Q: The target is acyl carrier protein from Pseudomonadota, and the binder is an antibody Fv with a heavy and a light chain.
Target sequence: MSDTPIRDTVLRALGEAVPDADVGHLDPDRRLRDQLDYFDSIDFLNFVEGLHKAFNLDIPERDYPQLATLAGCIDYLQTRLAAR
Starting antibody, heavy then light: VH: EVQLQESGPSLVKPSQTLSLTCSVTGDSDTSDSVSWIRKFPGNKLEYMGYITTSGYTYYHPSLKSRISITRDTSKNQHYLQLSSVTTEDTATYYCANGRRTYWGEGTLVTVSA VL: DIVLTQSPATLSVTPGDSVSLSCRASQSIGKALHWYQQKSHESPRLLIKYATVSLSGIPSRFSGSGSGTDFTLSINSVETEDFGMYFCQQTYEFPITFGGGTKLEIK

Structure prediction before any mutation:
């Protein structure tokens, strides 16, 4: 959560996947789909695609549950980037 | 504008692999990803799967053992393969862009001995 | 799996009538519900995304409402070109599913 470059990149990928989304006021601990008006399962796959491109990082399907919240996304990416 | 067109055989024998191509033309800002949908006799629609440009896929669980969706980015083509078909796979097959705002014309595939 | 139940199965109307088509989800899906029109010998056409958002070029007589489990597609003053099948689709969770459709036909 405190890693602003990762957080900003995640929010940009989210806004690209859901162009009309208000990503400026997300509660980091609530599920993304519960606080975004227009975020469905197809948008989620497009969001994962955006994260893959931004971080040059393959994200396997088994890890998708870790990406349900903004805080989860940041923690997941911090861990994956540190391990490479 | 994006245009999609399905192509492939209209008749496939049981136990064979059904192979379809989705050719995509036009502006590419919405053409990077493709859904495959089929419509059975009796007007029942099934969402078969989705692929992104980097190859992230979703497959319907009932099809997961038999389906493959792939893409050739150099040709702007997407491919559907469905193995071990039966007569229950007879349907009109559509490809659509990721936002489903553009659909191909559909192609009827009949599975018959 | 999330089941979408559309009713009625068939709706017979005269051009000029206003109608409502129902789609009910077996669990809450928020607004992740989309409406398609499919005329004879045509591909499906996305009319309404996210329950209420009309696509560009869709006539204003089409509108969508609802959230959660109960959704409605309304057609104000049906025109002869509107006859055909109407499907709802949910994308809230996998597997993505469609309703069984409502046939809008001329009385």
């Amino acid at each position: 959560m405190s890693d602003t470059p990762i957080r900003d990149t995640v929010l940009r990928a989210l806004g690209e996947a859901v162009p009309d989304a208000d990503v400026g006021h997300l509660d980091p601990d609530r599920r993304l789909r519960d606080q975004l008006d227009y975020f469905d399962s197809i948008d989620f796959l497009n969001f994962v695609e955006g994260l893959h491109k931004a971080f040059n990082l393959d994200i396997p399907e088994r890890d998708y549950p870790q990406l349900a919240t903004l805080a989860g996304c940041i923690d997941y990416l911090q861990t994956r980037l540190a391990a490479r | 504008e994006v245009q999609l067109q399905e192509s492939g055989p209209s008749l496939v024998k049981p136990s064979q692999t059904l192979s379809l191509t989705c050719s995509v033309t036009g502006d590419s800002d919405t053409s990077d990803s493709v859904s495959w949908i089929r419509k059975f006799p009796g007007n029942k629609l099934e969402y078969m799967g989705y692929i992104t440009t980097s190859g992230y896929t979703y497959y319907h669980p009932s099809l997961k053992s038999r389906i493959s969706i792939t893409r050739d980015t150099s040709k702007n083509q997407h491919y559907l393969q469905l193995s071990s078909v039966t007569t229950e796979d007879t349907a009109t097959y559509y490809c659509a862009n990721g936002r489903r705002t553009y659909w191909g014309e559909g192609t009827l595939v009949t599975v018959s001995a | 799996d999330i089941v979408l139940t559309q009713s009625p199965a068939t709706l017979s109307v005269t051009p000029g009538d206003s109608v409502s088509l129902s789609c009910r989800a077996s669990q809450s899906i928020g607004k992740a519900l989309h409406w398609y029109q499919q005329k004879s010998h045509e591909s499906p056409r996305l009319l309404i995304k996210y329950a209420t958002v009309s696509l560009s070029g869709i006539p204003s007589r089409f509108s969508g409402s609802g959230s959660g489990t109960d959704f409605t597609l309304s057609i104000n003053s049906v025109e002869t070109e509107d006859f055909g099948m109407y499907f709802c689709q949910q994308t809230y969770e996998f597997p993505i599913t469609f309703g069984g459709g409502t046939k809008l036909e001329i009385k």
Everything said here about structure and binding is computed; none of it has been measured. Take heavy Y56S first, counting residues sequentially along each chain. Y56 sits in CDR-H2, packs on the target's V48, E49, H52 and I59, and hydrogen-bonds to H52, D58 and the backbone of I59. Is the mutation predicted to disrupt the antibody's association with the target?

A: Yes, association is predicted to be disrupted, so the baseline keeps Y56. S56 makes only slight contact with the target's E49, and the neighbouring heavy T52 loses its packing on E49 as well. The likely reason is size: serine is too small to replace the broad contact of a tyrosine.

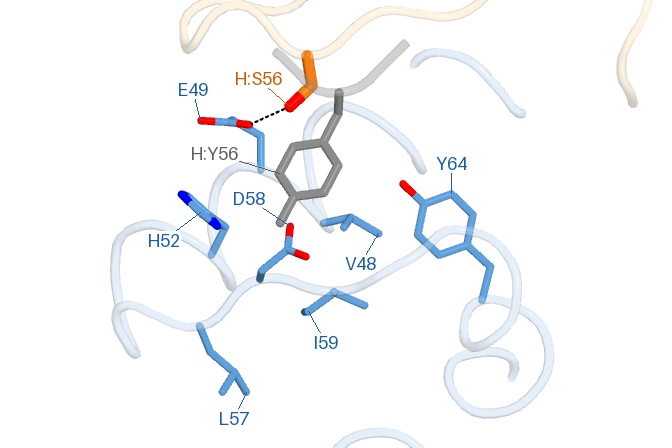
Close-up of heavy Y56S, with the old side chain in gray, the new one in orange and the target's V48, E49, H52, L57, D58, I59 and Y64 in blue. In every panel, a dashed line is a polar contact in that particular model; the text follows the consensus of the predictions, so the two can differ.

Q: Next is light F94L, in CDR-L3. F94 packs on the target's S41 and L45. How should this variant be ranked against the baseline in predicted binding?

A: Above it, by prediction, and L94 is carried forward. Leucine still packs on S41 and L45. Elsewhere, heavy Y58 now packs on the target's L45 and E61, and light Y92 gains a hydrogen bond to R33, while heavy Y56 gives up its hydrogen bond to H52 and its packing on I59. Perhaps a smaller nonpolar side chain is enough beside L45, with no aromatic ring required.

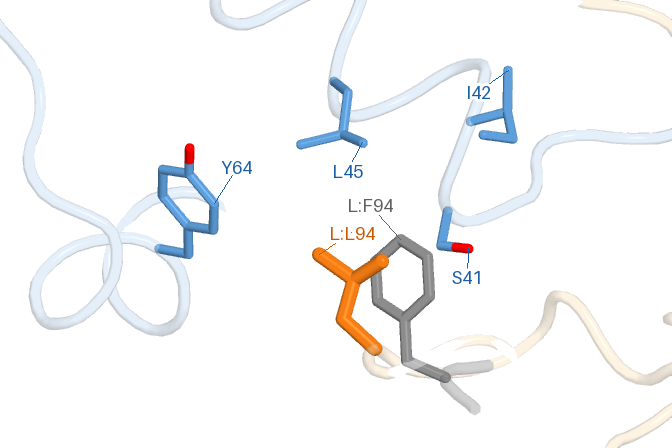
Close-up of light F94L, with the target's S41, I42, L45 and Y64.

Q: What about heavy R99K in CDR-H3? In this baseline R99 has no steady contact with the target. How would the mutation change the predicted interaction?

A: It likely wouldn't change it: the two are predicted to be about equal, and the baseline stays with R99. K99 has no steady contact either. The swap also preserves the positive charge, which fits a flat result.

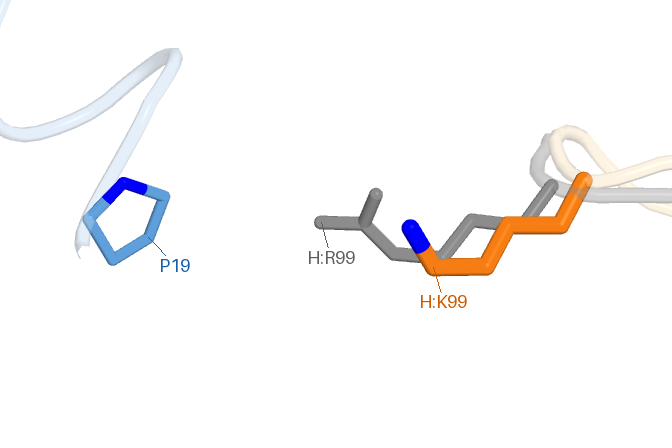
Close-up of heavy R99K, with the target's P19.

Q: One residue earlier in CDR-H3 is G98, which only grazes the target's I42. If the baseline acquires heavy G98Y, which way would predicted binding move?

A: Downward, most likely, so G98 stays. The new tyrosine does pack on I42, so the contacts alone don't explain the loss. One possibility is that so large a side chain is poorly accommodated where glycine had almost none.

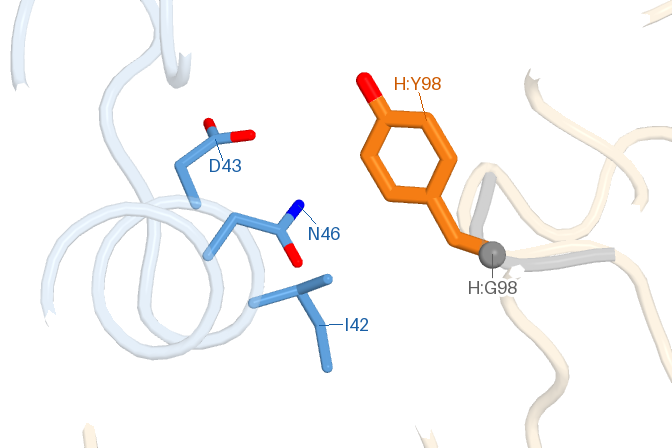
Close-up of heavy G98Y, with the target's I42, D43 and N46.

Q: Back in CDR-H2, heavy T53 has only a light touch on the target's E49. Is T53Y expected to increase affinity for the target?

A: No; a decrease is expected, and T53 is retained. Y53 packs on E49 more fully than threonine did, yet the variant is still predicted to be weaker. The contacts don't say why, though the added bulk may cost more than this one contact returns.

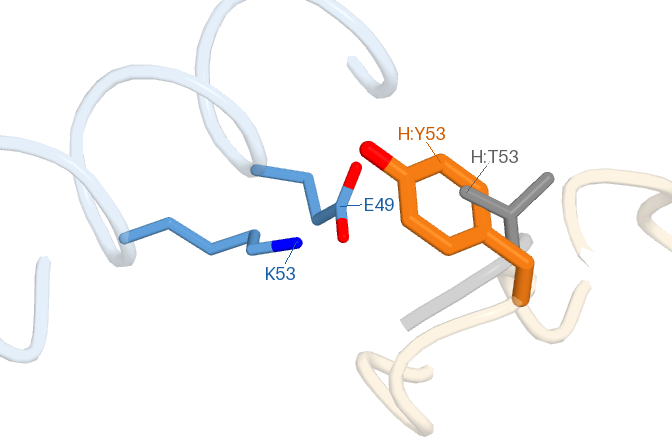
Close-up of heavy T53Y, with the target's E49 and K53.

Q: Heavy Y50, also in CDR-H2, packs on the target's I42, L45 and N46 and hydrogen-bonds to N46. Does the Y50L variant bind the target less or more avidly than the baseline, according to the predictions?

A: Less avidly, by prediction, so Y50 remains. L50 packs on L45 alone. Leucine is nonpolar and cannot replace the hydrogen bond to N46, and the contact with I42 goes too; together these losses probably account for the drop.

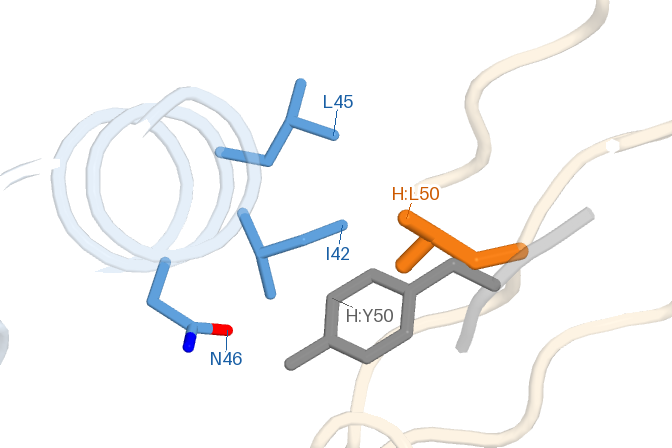
Close-up of heavy Y50L, with the target's I42, L45 and N46.

Q: Now two mutations at once: heavy T52Y in CDR-H2 and light T91H in CDR-L3. T52 packs on the target's E49. T91 packs on D40 and hydrogen-bonds to it, and its backbone hydrogen-bonds to S41. Is the pair predicted to disrupt association?

A: Yes, association is predicted to be severely disrupted, and both threonines stay in the baseline. The model doesn't settle on a reliable placement for this variant, so no new contacts can be read from it. Both replacements are bulkier than threonine, which may be part of the trouble, but nothing here separates one mutation's effect from the other's.

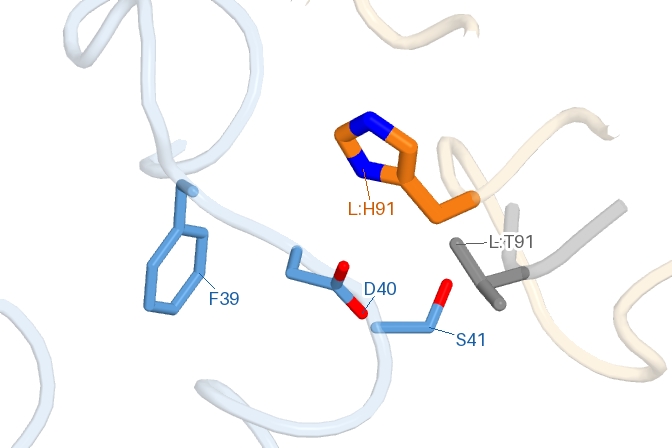
Close-up of light T91H, with the target's F39, D40 and S41.

Q: Light I96, at the far end of CDR-L3, packs on the target's I42. How should the I96G variant rank against the baseline in predicted binding?

A: Far below it, by prediction, so I96 stays. G96 has no steady contact with the target. Heavy Y47 moves into contact with I42, but heavy S54 loses its packing on E49 and light Y50 its hydrogen bond to the backbone of Y38. Glycine offers no nonpolar side chain to set against I42, and that is the likely root of the loss.

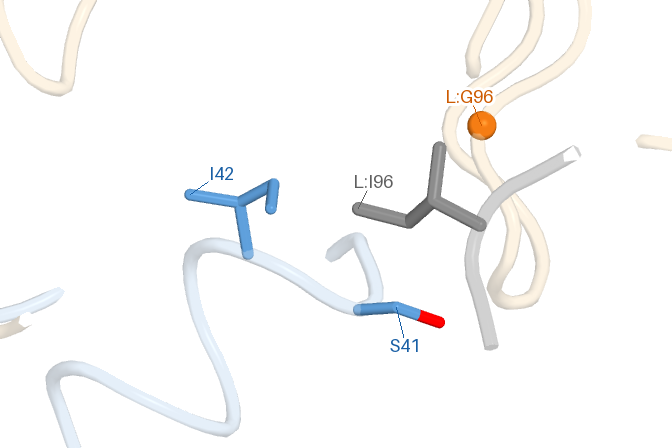
Close-up of light I96G, with the target's S41 and I42.

Q: Light Y92, in the middle of CDR-L3, packs on the target's R33 and hydrogen-bonds to it. How would Y92E, which puts a negative charge near that arginine, change the predicted interaction?

A: It would weaken it, by prediction, and Y92 is kept. Despite the opposite charges, E92 has only marginal contact with R33 and S41. Heavy S54 also loses its packing on E49, and light L94 its packing on L45. Charge attraction apparently doesn't make up for the tyrosine's packing and hydrogen bond.

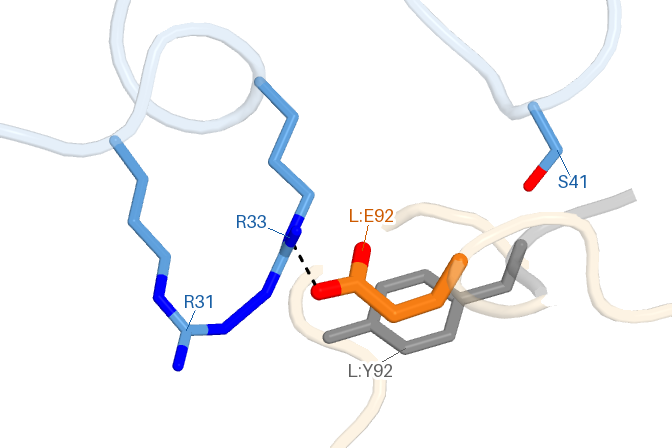
Close-up of light Y92E, with the target's R31, R33 and S41.

Q: Return to heavy Y56. In the current baseline it packs on the target's V48 and E49 and hydrogen-bonds to Y64 and to the backbone of I59. Suppose the baseline acquires Y56F, which removes only the hydroxyl. Which way would predicted binding move?

A: Upward, most likely, and F56 joins the baseline. The two hydrogen bonds are gone, but F56 packs on L45, V48, E49 and H52, a wider set than before. Heavy S54 loses its backbone hydrogen bond to E49 and its packing there. The inference is that nonpolar aromatic packing is worth more at this position than the hydroxyl's hydrogen bonds.

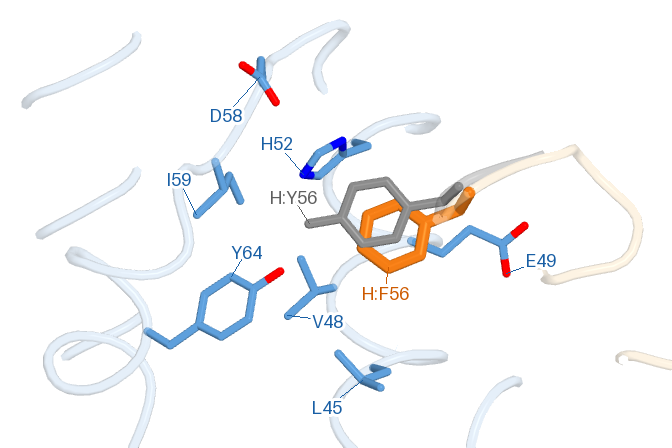
Close-up of heavy Y56F, with the target's L45, V48, E49, H52, D58, I59 and Y64.

Q: Light I96 still packs on the target's I42. Is I96Y, a larger side chain at the same place, expected to increase affinity?

A: No; a large decrease is expected, and I96 stays. The model finds no dependable arrangement for this variant, so its contacts can't be interpreted. Since glycine also fares far worse here, the position seems to call for a nonpolar side chain of intermediate size.

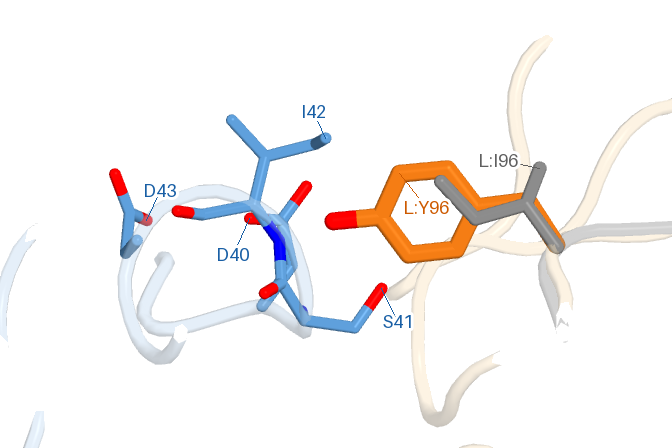
Close-up of light I96Y, laid onto the earlier design's pose, with the target's D40, S41, I42 and D43.

Q: Heavy Y50 packs on the target's I42 and L45 and hydrogen-bonds to N46. Consider Y50N, which is smaller but still polar. Is it predicted to bind less or more avidly than the baseline?

A: Much less avidly, by prediction, so Y50 remains. N50 has no steady contact with the target. Asparagine can form hydrogen bonds, but it is small and lacks the ring that packs on I42 and L45, which probably leaves it unable to do the tyrosine's work.

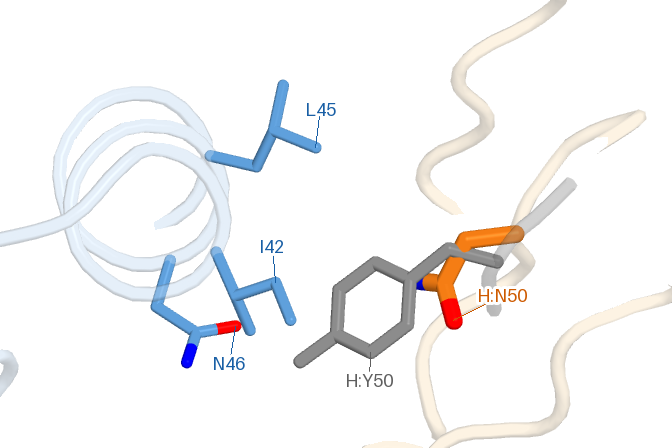
Close-up of heavy Y50N, with the target's I42, L45 and N46.

Q: The light chain has its own Y50, in CDR-L2. It packs on the target's Y38 and D40 and hydrogen-bonds to D40 and to the backbone of Y38. Is Y50F predicted to disrupt association?

A: No, association is predicted to be essentially unaffected, and the baseline keeps Y50. F50 still packs on Y38 and D40 but makes neither hydrogen bond. It seems that the aromatic packing matters here and the hydroxyl adds little.

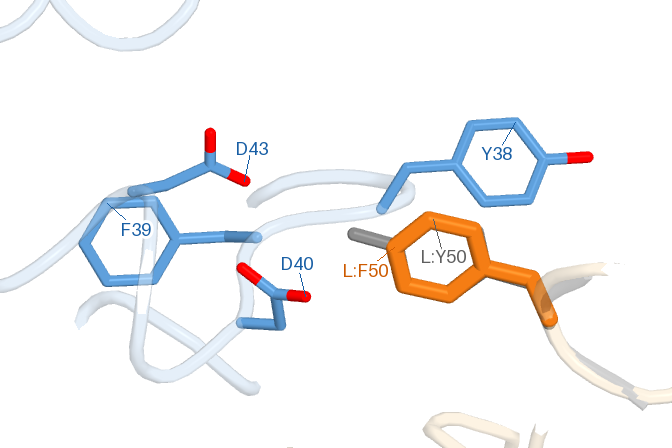
Close-up of light Y50F, with the target's Y38, F39, D40 and D43.

Q: Another pair: heavy F56W and light Y50W. F56 packs on the target's L45, V48, E49 and H52; light Y50 has the contacts just described. How should this variant rank against the baseline in predicted binding?

A: Below it, by prediction, so F56 and light Y50 both stay. Heavy W56 packs on the same four residues as F56. Light W50 packs on Y38, F39 and D40 without the hydrogen bonds, but Y50F also gave those up at no predicted cost. The contacts therefore don't explain the loss. Tryptophan's extra size may be a burden at one site or both, and the pair can't show which.

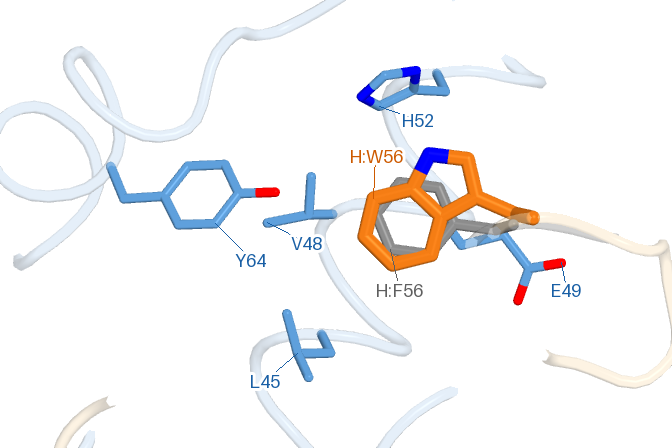
Close-up of heavy F56W, with the target's L45, V48, E49, H52 and Y64.

Q: Next, heavy Y58F in CDR-H2 together with light Y92M in CDR-L3. Y58 packs on the target's L45 and E61, while Y92 packs on R33 and hydrogen-bonds to it. How would the two mutations change the predicted interaction?

A: They would weaken it, by prediction, and both tyrosines stay. F58 packs on L45 and E61 as before. M92 still packs on R33, now with a hydrogen bond from its backbone rather than its side chain. Each mutation removes a polar hydroxyl, which may matter, but the result can't be pinned on either one.

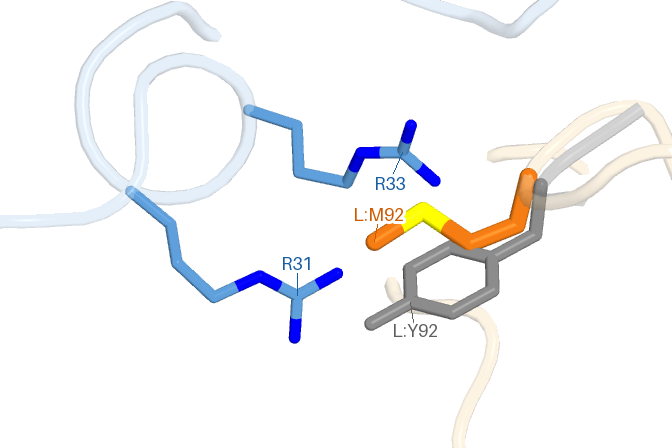
Close-up of light Y92M, with the target's R31 and R33.

Q: And heavy Y58W with light A32L? Y58 packs on the target's L45 and E61, whereas A32, in CDR-L1, has no steady contact with the target. If the baseline acquires both, which way would predicted binding move?

A: Upward, most likely, and both mutations are carried forward. W58 packs on L45 and hydrogen-bonds to E61, and L32 now packs on Y38 and D40. In exchange, light Y50 loses its hydrogen bonds to D40 and the backbone of Y38, along with its packing on D40. Larger side chains probably add useful contact here, but the two mutations arrive together and their shares can't be divided.

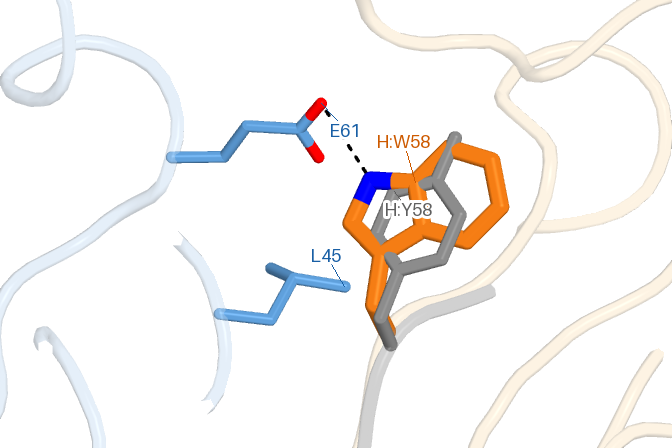
Close-up of heavy Y58W, with the target's L45 and E61.

Q: Which design stands as the overall best, and how does it compare with the start?

A: It is this last variant, which carries heavy Y56F and Y58W and light A32L and F94L. It is predicted to bind far better than the starting antibody.
Final antibody, heavy then light: VH: EVQLQESGPSLVKPSQTLSLTCSVTGDSDTSDSVSWIRKFPGNKLEYMGYITTSGFTWYHPSLKSRISITRDTSKNQHYLQLSSVTTEDTATYYCANGRRTYWGEGTLVTVSA VL: DIVLTQSPATLSVTPGDSVSLSCRASQSIGKLLHWYQQKSHESPRLLIKYATVSLSGIPSRFSGSGSGTDFTLSINSVETEDFGMYFCQQTYELPITFGGGTKLEIK

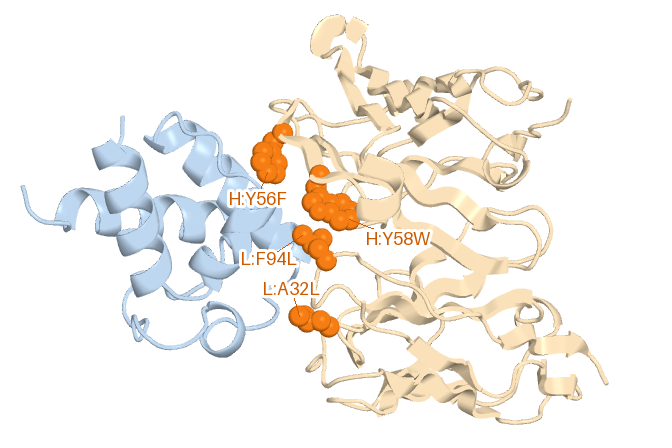
The whole final complex, with the target in pale blue, the binder in pale orange and the side chains that differ from the start as orange spheres.

Q: What, then, does this target want from a binder?

A: The predictions favor a nonpolar center with polar and charged contacts around it. At the center are the target's I42 and L45. Heavy Y50 serves them best as tyrosine, which pairs ring packing with a hydrogen bond to N46; leucine and asparagine both fall short. Light I96 should stay a mid-sized nonpolar residue, since glycine and tyrosine are both far worse. Light 94 favors leucine over phenylalanine.

Heavy 56 favors phenylalanine, packed on L45, V48, E49 and H52. Serine is too small, and tryptophan is unproven because it was tried only in a losing pair. Heavy 58 does best as tryptophan, reaching L45 and E61, though that gain is shared with light L32, which packs on Y38 and D40.

At the edges, light 50 wants an aromatic ring against Y38; tyrosine and phenylalanine are predicted to be equivalent. Light Y92 suits R33 better than glutamate does, while methionine was tested only alongside another change. Heavy T52 and light T91 contact E49, D40 and S41 and are best left alone, although they were changed only together. The target's acidic residues also welcome positive charge: in the final model, heavy K64 forms a salt bridge with E61, and heavy R99 with D40 and D43. R99K was level in an earlier baseline, so the charge may matter more than the exact residue.

What to avoid is bulk for its own sake. Tyrosine at heavy 53 or 98 gains contact with the target and is still predicted to bind less well, so a new contact is not by itself an improvement.